Designing a minibinder against a bacterial decarboxylase

The target was 2-oxo-4-hydroxy-4-carboxy-5-ureidoimidazoline decarboxylase from Gammaproteobacteria, an enzyme of uric acid breakdown. The site was built from helices and loops, and mixed hydrophobic side chains with basic residues and exposed backbone.

The target sequence was: MTLNELNALTPSQAYQYFEQACAAKNWVSQMVEARPYYSLARIETQAKLAWKACNNDDILEAFTAHPMIGDVDSLRAKFANTKAIASGEQSGTAQASEETLLALKKANEDYLKKHGFIFIICATGLSADTMLNALLARLPNSTDEEITIAAGEQLKITLLRLNKALTEEEKSE

The starting binder had 72 residues and three helices: GSFAENLFRAIEAYMIGQQQFGGMVKSDDEFEDFMLEKLGRALEENPDLSNRELQDLYERFLREYQEYKRNQ

In silico complex, binder last:
Amino acid sequence: MTLNELNALTPSQAYQYFEQACAAKNWVSQMVEARPYYSLARIETQAKLAWKACNNDDILEAFTAHPMIGDVDSLRAKFANTKAIASGEQSGTAQASEETLLALKKANEDYLKKHGFIFIICATGLSADTMLNALLARLPNSTDEEITIAAGEQLKITLLRLNKALTEEEKSE
Amino acid sequence: GSFAENLFRAIEAYMIGQQQFGGMVKSDDEFEDFMLEKLGRALEENPDLSNRELQDLYERFLREYQEYKRNQ
């Protein structure tokens, strides 16, 4: 989508556009009301200002749009079925992969139980093992500390999504 | 890679892509099957793809899926 197209959207259409980047209604409304935008840098600045204006309830609302990483039961079932079919191929590596998926499921369940919201991380280009290690390192933190950290990660995800929703021409300033 | 290694890497890329972009499309069984098939095929064609390259492909395939859903 171009900036001209974004600026020409109805308020309802613009709401749907920004809601894809962050589900917090207060944030989305602020982004819609701040149109027109004439650069990606302006969108990113407004996204940061709007996020700074969000309270903890708004922040937690944003987290509800994310799927839980540890809720991978269908993926684990598909992998387990495939491992049985591909019998004899690197069975030790396949077992380690299955153990990593199981550990991610358990760690995400523990995190959700402890903090009352899902684990949020901007994970572009990471591995499943790296995500697991990051989750386990953050699991002992207080819930107040985790809200702060997760809010920072949500902003990174929001900015990444906004950047990817624009054409390449709009990213050149 | 083996078939099992390619499927794990496709699952890994799917989970990471969902963390980054999950709010941009309804994550249901149809989407999951679409993405795993596309990522798995990409790895079958080029087993040397990096995790960064797989995330770039996830983003491309996400756009393809969004276009498909708009044209239903």
């Amino acid at each position: 989508m171009t900036l001209n197209e974004l600026n020409a959207l109805t308020p309802s259409q613009a709401y749907q556009y920004f809601e894809q980047a962050c589900a917090a209604k207060n944030w989305v409304s602020q982004m819609v009301e701040a149109r027109p935008y004439y650069s990606l840098a302006r969108i990113e600045t407004q996204a940061k200002l709007a996020w700074k204006a969000c309270n903890n309830d708004d922040i937690l609302e944003a987290f509800t749009a994310h799927p839980m990483i540890g809720d991978v039961d269908s993926l684990r079932a598909k992998f387990a079925n495939t491992k049985a079919i591909a019998s004899g191929e690197q069975s030790g590596t396949a077992q380690a992969s299955e153990e990593t998926l199981l550990a991610l499921k358990k760690a995400n369940e523990d995190y959700l139980k402890k903090h009352g919201f899902i684990f949020i991380i901007c994970a572009t280009g990471l591995s499943a093992d790296t995500m697991l290690n990051a989750l386990l390192a953050r699991l002992p933190n207080s819930t107040d500390e985790e809200i702060t950290i997760a809010a920072g990660e949500q902003l990174k995800i929001t900015l990444l999504r906004l950047n990817k929703a624009l054409t390449e021409e709009e990213k050149s300033e | 890679g083996s078939f099992a290694e390619n499927l794990f890497r496709a699952i890994e890329a799917y989970m990471i892509g969902q963390q980054q972009f999950g709010g941009m499309v309804k994550s249901d069984d149809e989407f999951e099957d679409f993405m795993l098939e596309k990522l798995g095929r990409a790895l079958e064609e080029n087993p040397d793809l990096s995790n960064r390259e797989l995330q770039d492909l996830y983003e491309r395939f996400l756009r393809e899926y969004q276009e498909y859903k708009r044209n239903q």

All structures and binding outcomes here were computed, and none was checked by experiment. Each candidate was made from the best design so far and compared with it.

The first candidate carried M15I, in the binder's first helix, where methionine touched target I69, L75, L101 and L104. Predicted binding was essentially unchanged, and the change was not kept. Isoleucine met target V72 and L75, suggesting that a shorter hydrophobic side chain could serve about equally well.

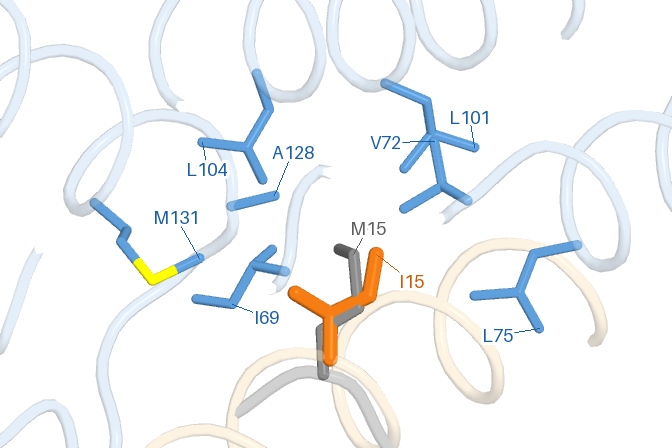
M15I, with the old side chain gray, the new one orange, and target residues including I69, V72, L75 and L101 blue. Throughout, dashed lines are the polar contacts of just the one model drawn; the text follows the consensus of the predictions, so the two can differ.

Next came I16E/E32K. Binder I16 lay against target A123, L126 and S127, while E32, in the second helix, touched target L75, hydrogen-bonded to S74 and formed a salt bridge with K78. Modelled binding deteriorated sharply. The binder could no longer be placed reliably. A charge in a hydrophobic contact and a lysine facing another lysine were both plausible causes.

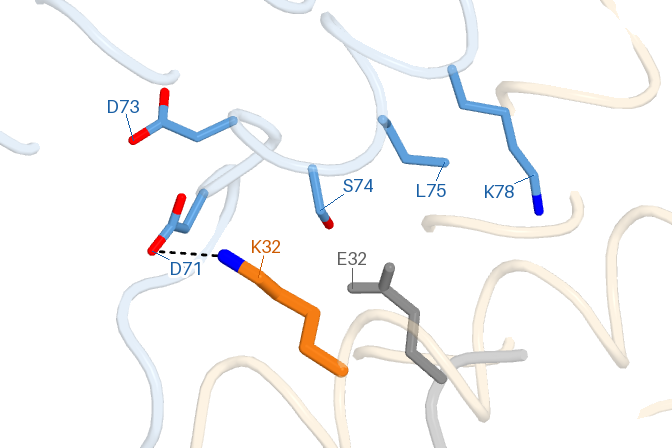
E32K beside target S74, L75 and K78.

In I11F/G23Q, the original isoleucine contacted target L75, F79 and L101, and the glycine, in the loop after the first helix, grazed target A65 and R161. The prediction was that binding weakened. F11 met target L75, K78 and F79 but not L101, Q23 rested on target A65, and binder F8 lost target F79. Added bulk at either position may have shifted the helix.

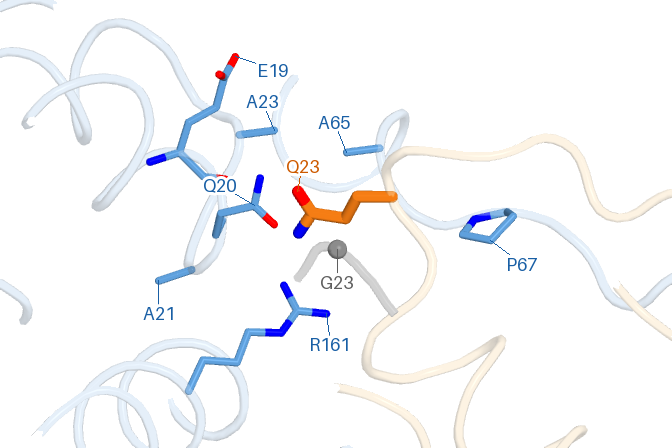
G23Q near target A65, P67 and R161.

E32D shortened the glutamate that reached target S74, L75 and K78. This change was expected to lower affinity. Aspartate kept the salt bridge but lost the hydrogen bond to S74, and binder Q19 lost target I69 and I121. Since the charge was the same, reach probably mattered.

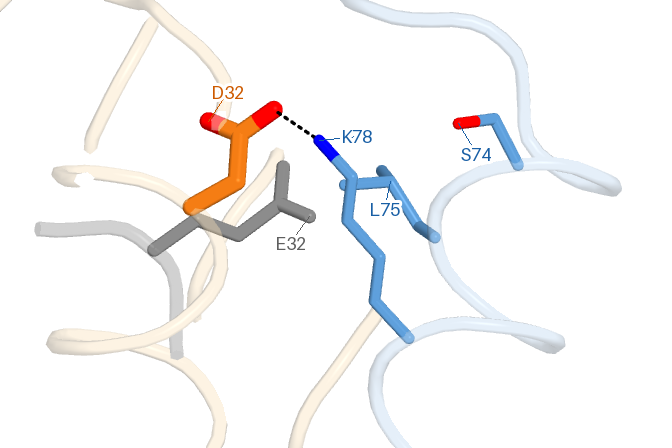
E32D with target S74, L75 and K78.

F8S replaced a first-helix ring that sat against target F79, S97 and L101. The candidate was predicted to be affinity-lowering. Serine touched only target A94, and binder I16, Q19 and E32 also lost contacts. A small polar residue apparently could not cover the surface that the ring had buried.

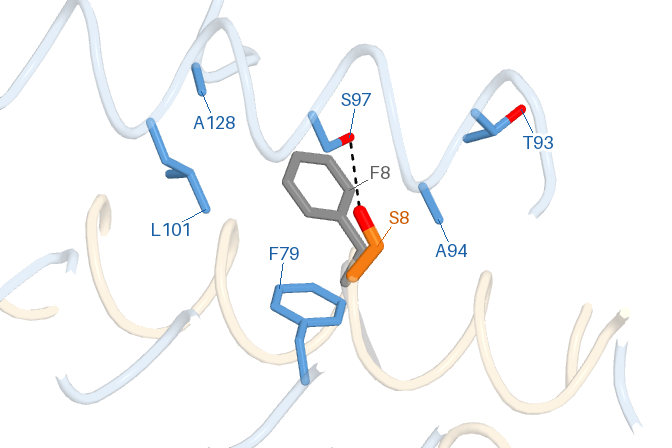
F8S among target F79, A94, S97 and L101.

L7F/F8S combined that serine with a change to the neighboring leucine, which touched target F79 and T82. Predicted binding was greatly reduced, and no dependable arrangement of the complex emerged. The drop exceeded that for F8S alone, suggesting that a ring at position 7 compounded the loss of the one at position 8.

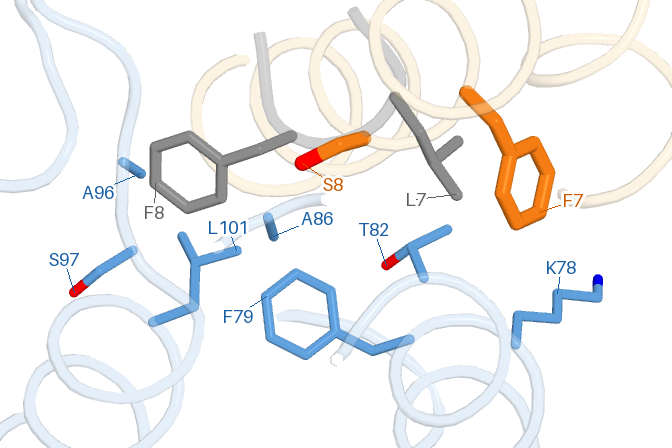
L7F/F8S near target F79, T82, S97 and L101.

G22K/Q66R altered a loop glycine that lightly touched target P67 and R161, and a third-helix glutamine with no consistent target partner. Computed binding deteriorated severely. The binder's position became uncertain, leaving no contacts to interpret. Lysine may have strained the loop or repelled target R161, though Q66R could also have contributed.

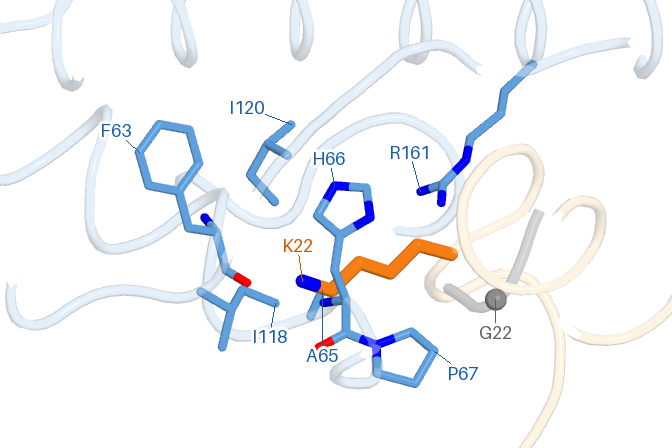
G22K overlaid on the earlier design's pose, near target H66, P67 and R161.

In E5S/M24Q, the first-helix glutamate had only brushed target T93, while the loop methionine lay against target Q20 and R161. Binding was predicted to hold steady, and neither change was kept. S5 had no lasting partner, and Q24 hydrogen-bonded to the backbone of target Q20. That bond, and another from the binder's G22 backbone to target R161, may have offset contacts lost at binder positions 16 and 24.

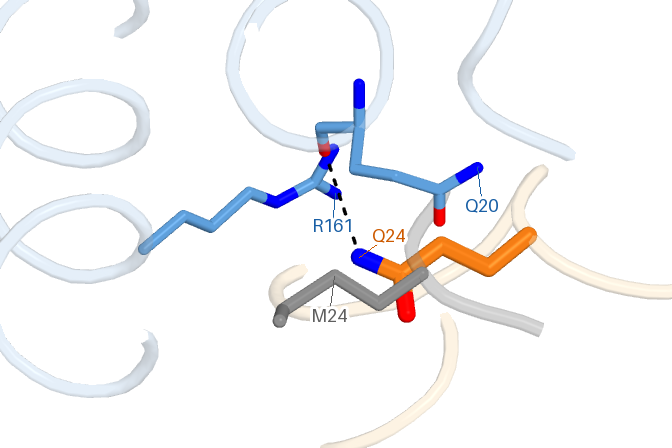
M24Q with target Q20 and R161.

I16P changed the isoleucine resting on target A123, L126 and S127. It was expected to lower affinity greatly. No bound position could be assigned with confidence. Proline lacks the backbone hydrogen that a helix needs, so it probably distorted the first helix within the interface.

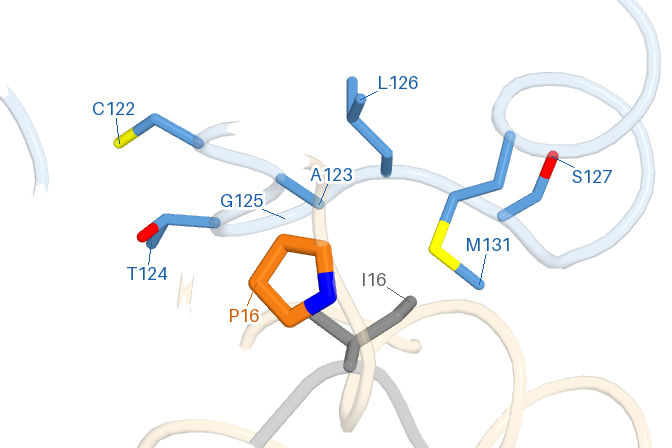
I16P overlaid on the earlier design's pose, beside target A123, L126 and S127.

E5A replaced the glutamate at the fringe of target T93. The candidate was modelled as affinity-preserving, and the starting sequence remained the best design so far. Alanine, like serine before it, made no persistent contact, so this position seemed to contribute little.

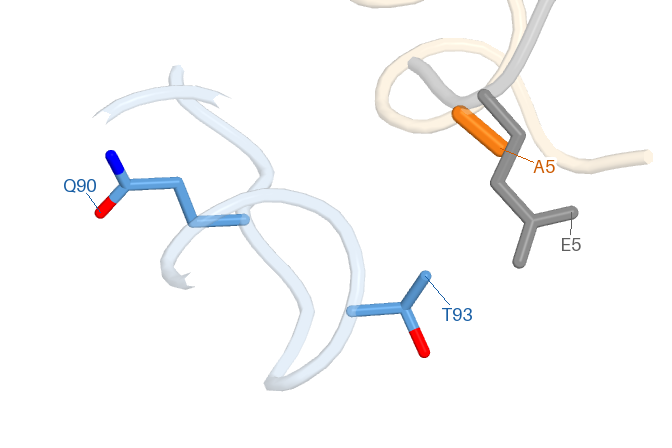
E5A near target Q90 and T93.

F21Y/Q55H changed a ring at the end of the first helix, which lay on target L160 and R161, and a third-helix glutamine that skimmed target T124 and G125. Predicted binding improved, and both changes were carried forward. Y21 kept the same partners, while H55 settled against T124 and G125 and hydrogen-bonded to the G125 backbone. The binder's G22 backbone also bonded to target R161. Histidine's closer fit offered a plausible explanation, but neither change was tested alone.

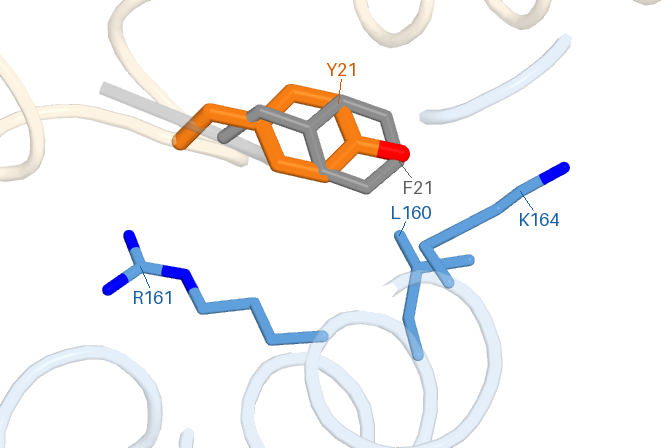
F21Y with target L160, R161 and K164.

Y21F/G23P restored phenylalanine against target L160 and R161 and replaced a glycine in faint contact with target A65 and P67. Modelled binding deteriorated. F21 kept its partners and P23 met target A65 and R161, but the hydrogen bond from binder G22 to R161 disappeared. Proline may have constrained the loop unfavorably, although loss of the tyrosine hydroxyl could not be excluded as a cause.

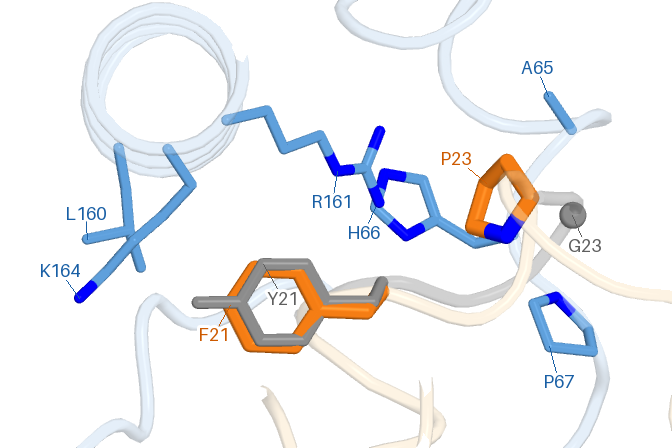
Y21F/G23P near target A65, P67, L160 and R161.

In Y14L/G22R, the first-helix tyrosine had touched target L75, and the glycine had supplied that backbone bond to target R161. The prediction was that binding declined. L14 still reached L75, while R22 met target H66, lost the bond and placed its positive charge near R161. Repulsion was a likely contributor, and the smaller side chain at position 14 a possible one.

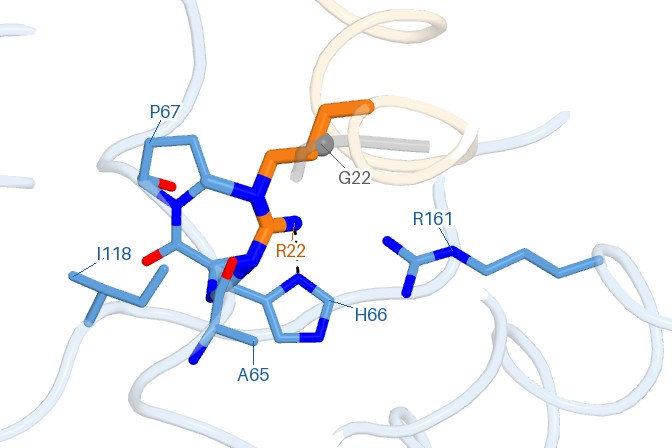
G22R beside target H66, P67 and R161.

I16L/G23Y changed an isoleucine that now contacted target A123 and M131, along with the glycine bordering target A65 and P67. The pair was expected to lower affinity substantially. L16 traded A123 for target S127, and Y23 lay on A65. Binder M15 lost target L75, and binder Q19 lost a backbone hydrogen bond to target H66. Either the altered branching or the bulky loop residue could have unsettled the first helix.

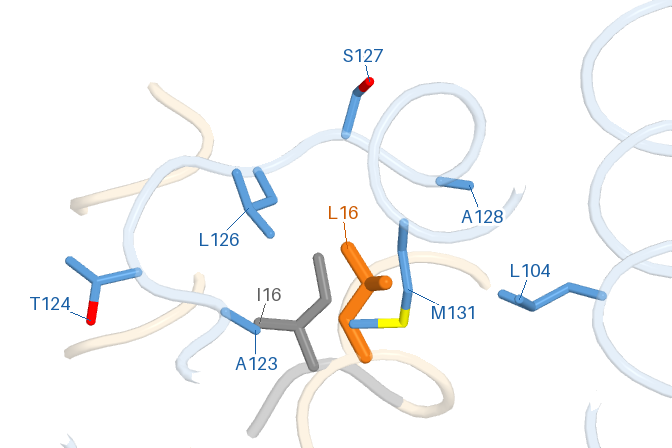
I16L among target A123, S127 and M131.

F3Y/F8Y added hydroxyls to two first-helix rings, of which F3 touched target T82 and F8 touched target F79, S97 and L101. The candidate was predicted to be affinity-enhancing and became the best design so far. Y3 met target F79, I85 and Q90, while Y8 retained S97 and L101. Binder L7 and I11 gained target R76, and binder A10 gained F79, as some other contacts were lost. The benefit may have come from this broader repacking and could not be assigned to either tyrosine.

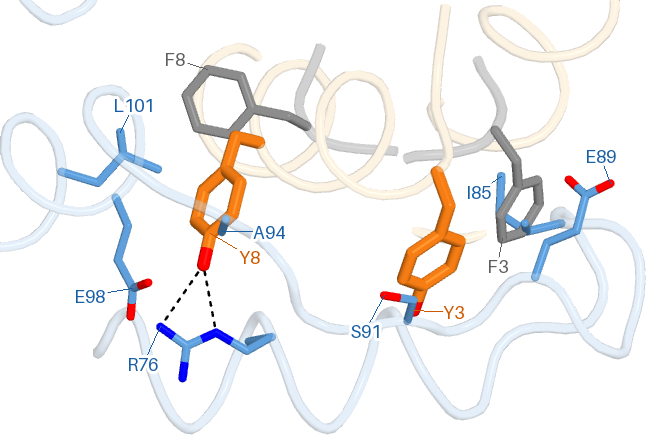
F3Y/F8Y near target R76, I85, A94 and L101.

M24R replaced the loop methionine lying against target Q20 and R161. Predicted binding was reduced. Arginine scarcely reached target Q20, and binder Q66 lost its hydrogen bond to that residue. Because neutral glutamine had been tolerated here in an earlier pair, the positive charge near target R161 was the likelier problem.

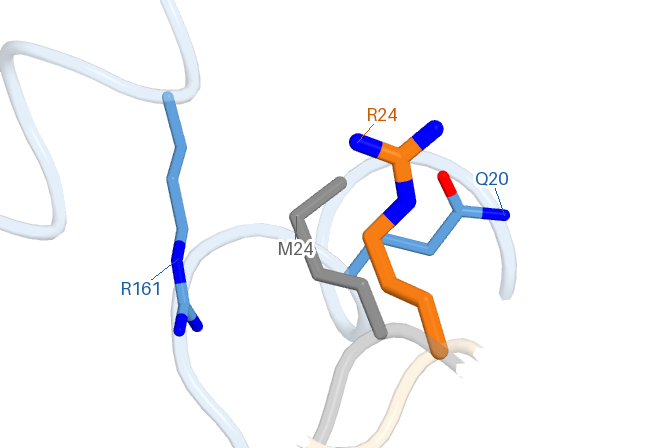
M24R with target Q20 and R161.

Q20L changed the binder's own Q20, in the first helix. This glutamine touched target C122, A123 and L160, hydrogen-bonded to T124 and the A123 backbone, and bonded through its own backbone to R161. The change was expected to raise affinity and was kept. Leucine gave up the side-chain hydrogen bonds but fitted against target C122, A123, T124 and L160 and preserved the backbone bond. Binder L36 also gained target F79. The largely nonpolar pocket probably suited leucine better, since buried hydrogen bonds do not always repay the cost of removing a polar group from water.

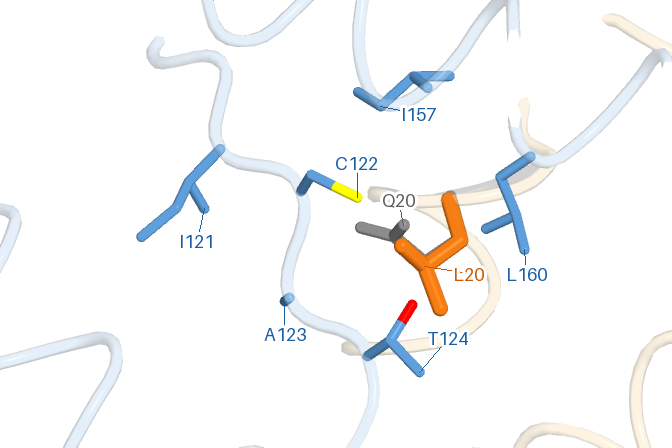
Q20L among target C122, A123, T124 and L160.

The best design overall carried F3Y/F8Y/Q20L/F21Y/Q55H. Its interface was modelled with confidence, and it was predicted to bind far better than the start. Its sequence was: GSYAENLYRAIEAYMIGQQLYGGMVKSDDEFEDFMLEKLGRALEENPDLSNRELHDLYERFLREYQEYKRNQ

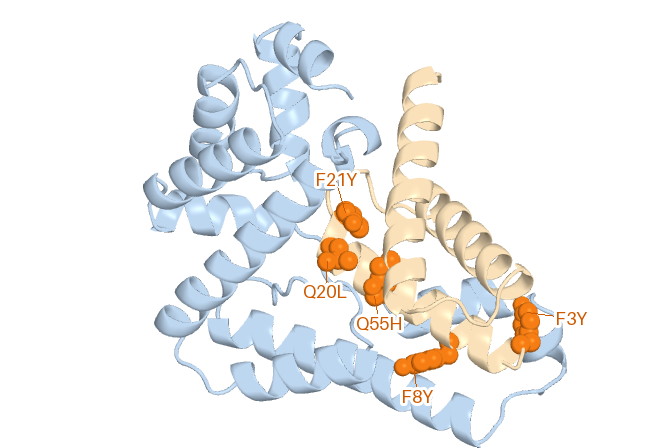
The final complex, with the target pale blue, the binder pale orange, and side chains that differ from the start as orange spheres.

Taken together, the predictions favored a first helix with a long hydrophobic face. Binder L7, A10, I11, Y14 and M15 covered the region around target L75 and F79, with isoleucine also tolerated at position 15. Position 8 did best with an aromatic ring against target S97 and L101, position 16 with isoleucine against target A123 and M131, and position 20 with leucine between target C122 and L160. An aromatic residue at 21 lay on target L160 and R161. The tyrosines at 3, 8 and 21 and histidine at 55 were supported only as members of pairs, and Y3 had no steady contact in the final complex.

Around that face, the predictions favored polar partners: glutamate at binder position 32, joined by D29 and D33, opposite target K78; binder D56 opposite target K164; and binder H55 bonded to the backbone of target G125. The binder loop fared best with glycines at 22 and 23 and an uncharged residue at 24, although the glycines were only ever replaced alongside other changes. The predictions argued against positive charge near target K78 or R161, a shorter acid at 32, a small polar residue at 8, and proline or charge at 16.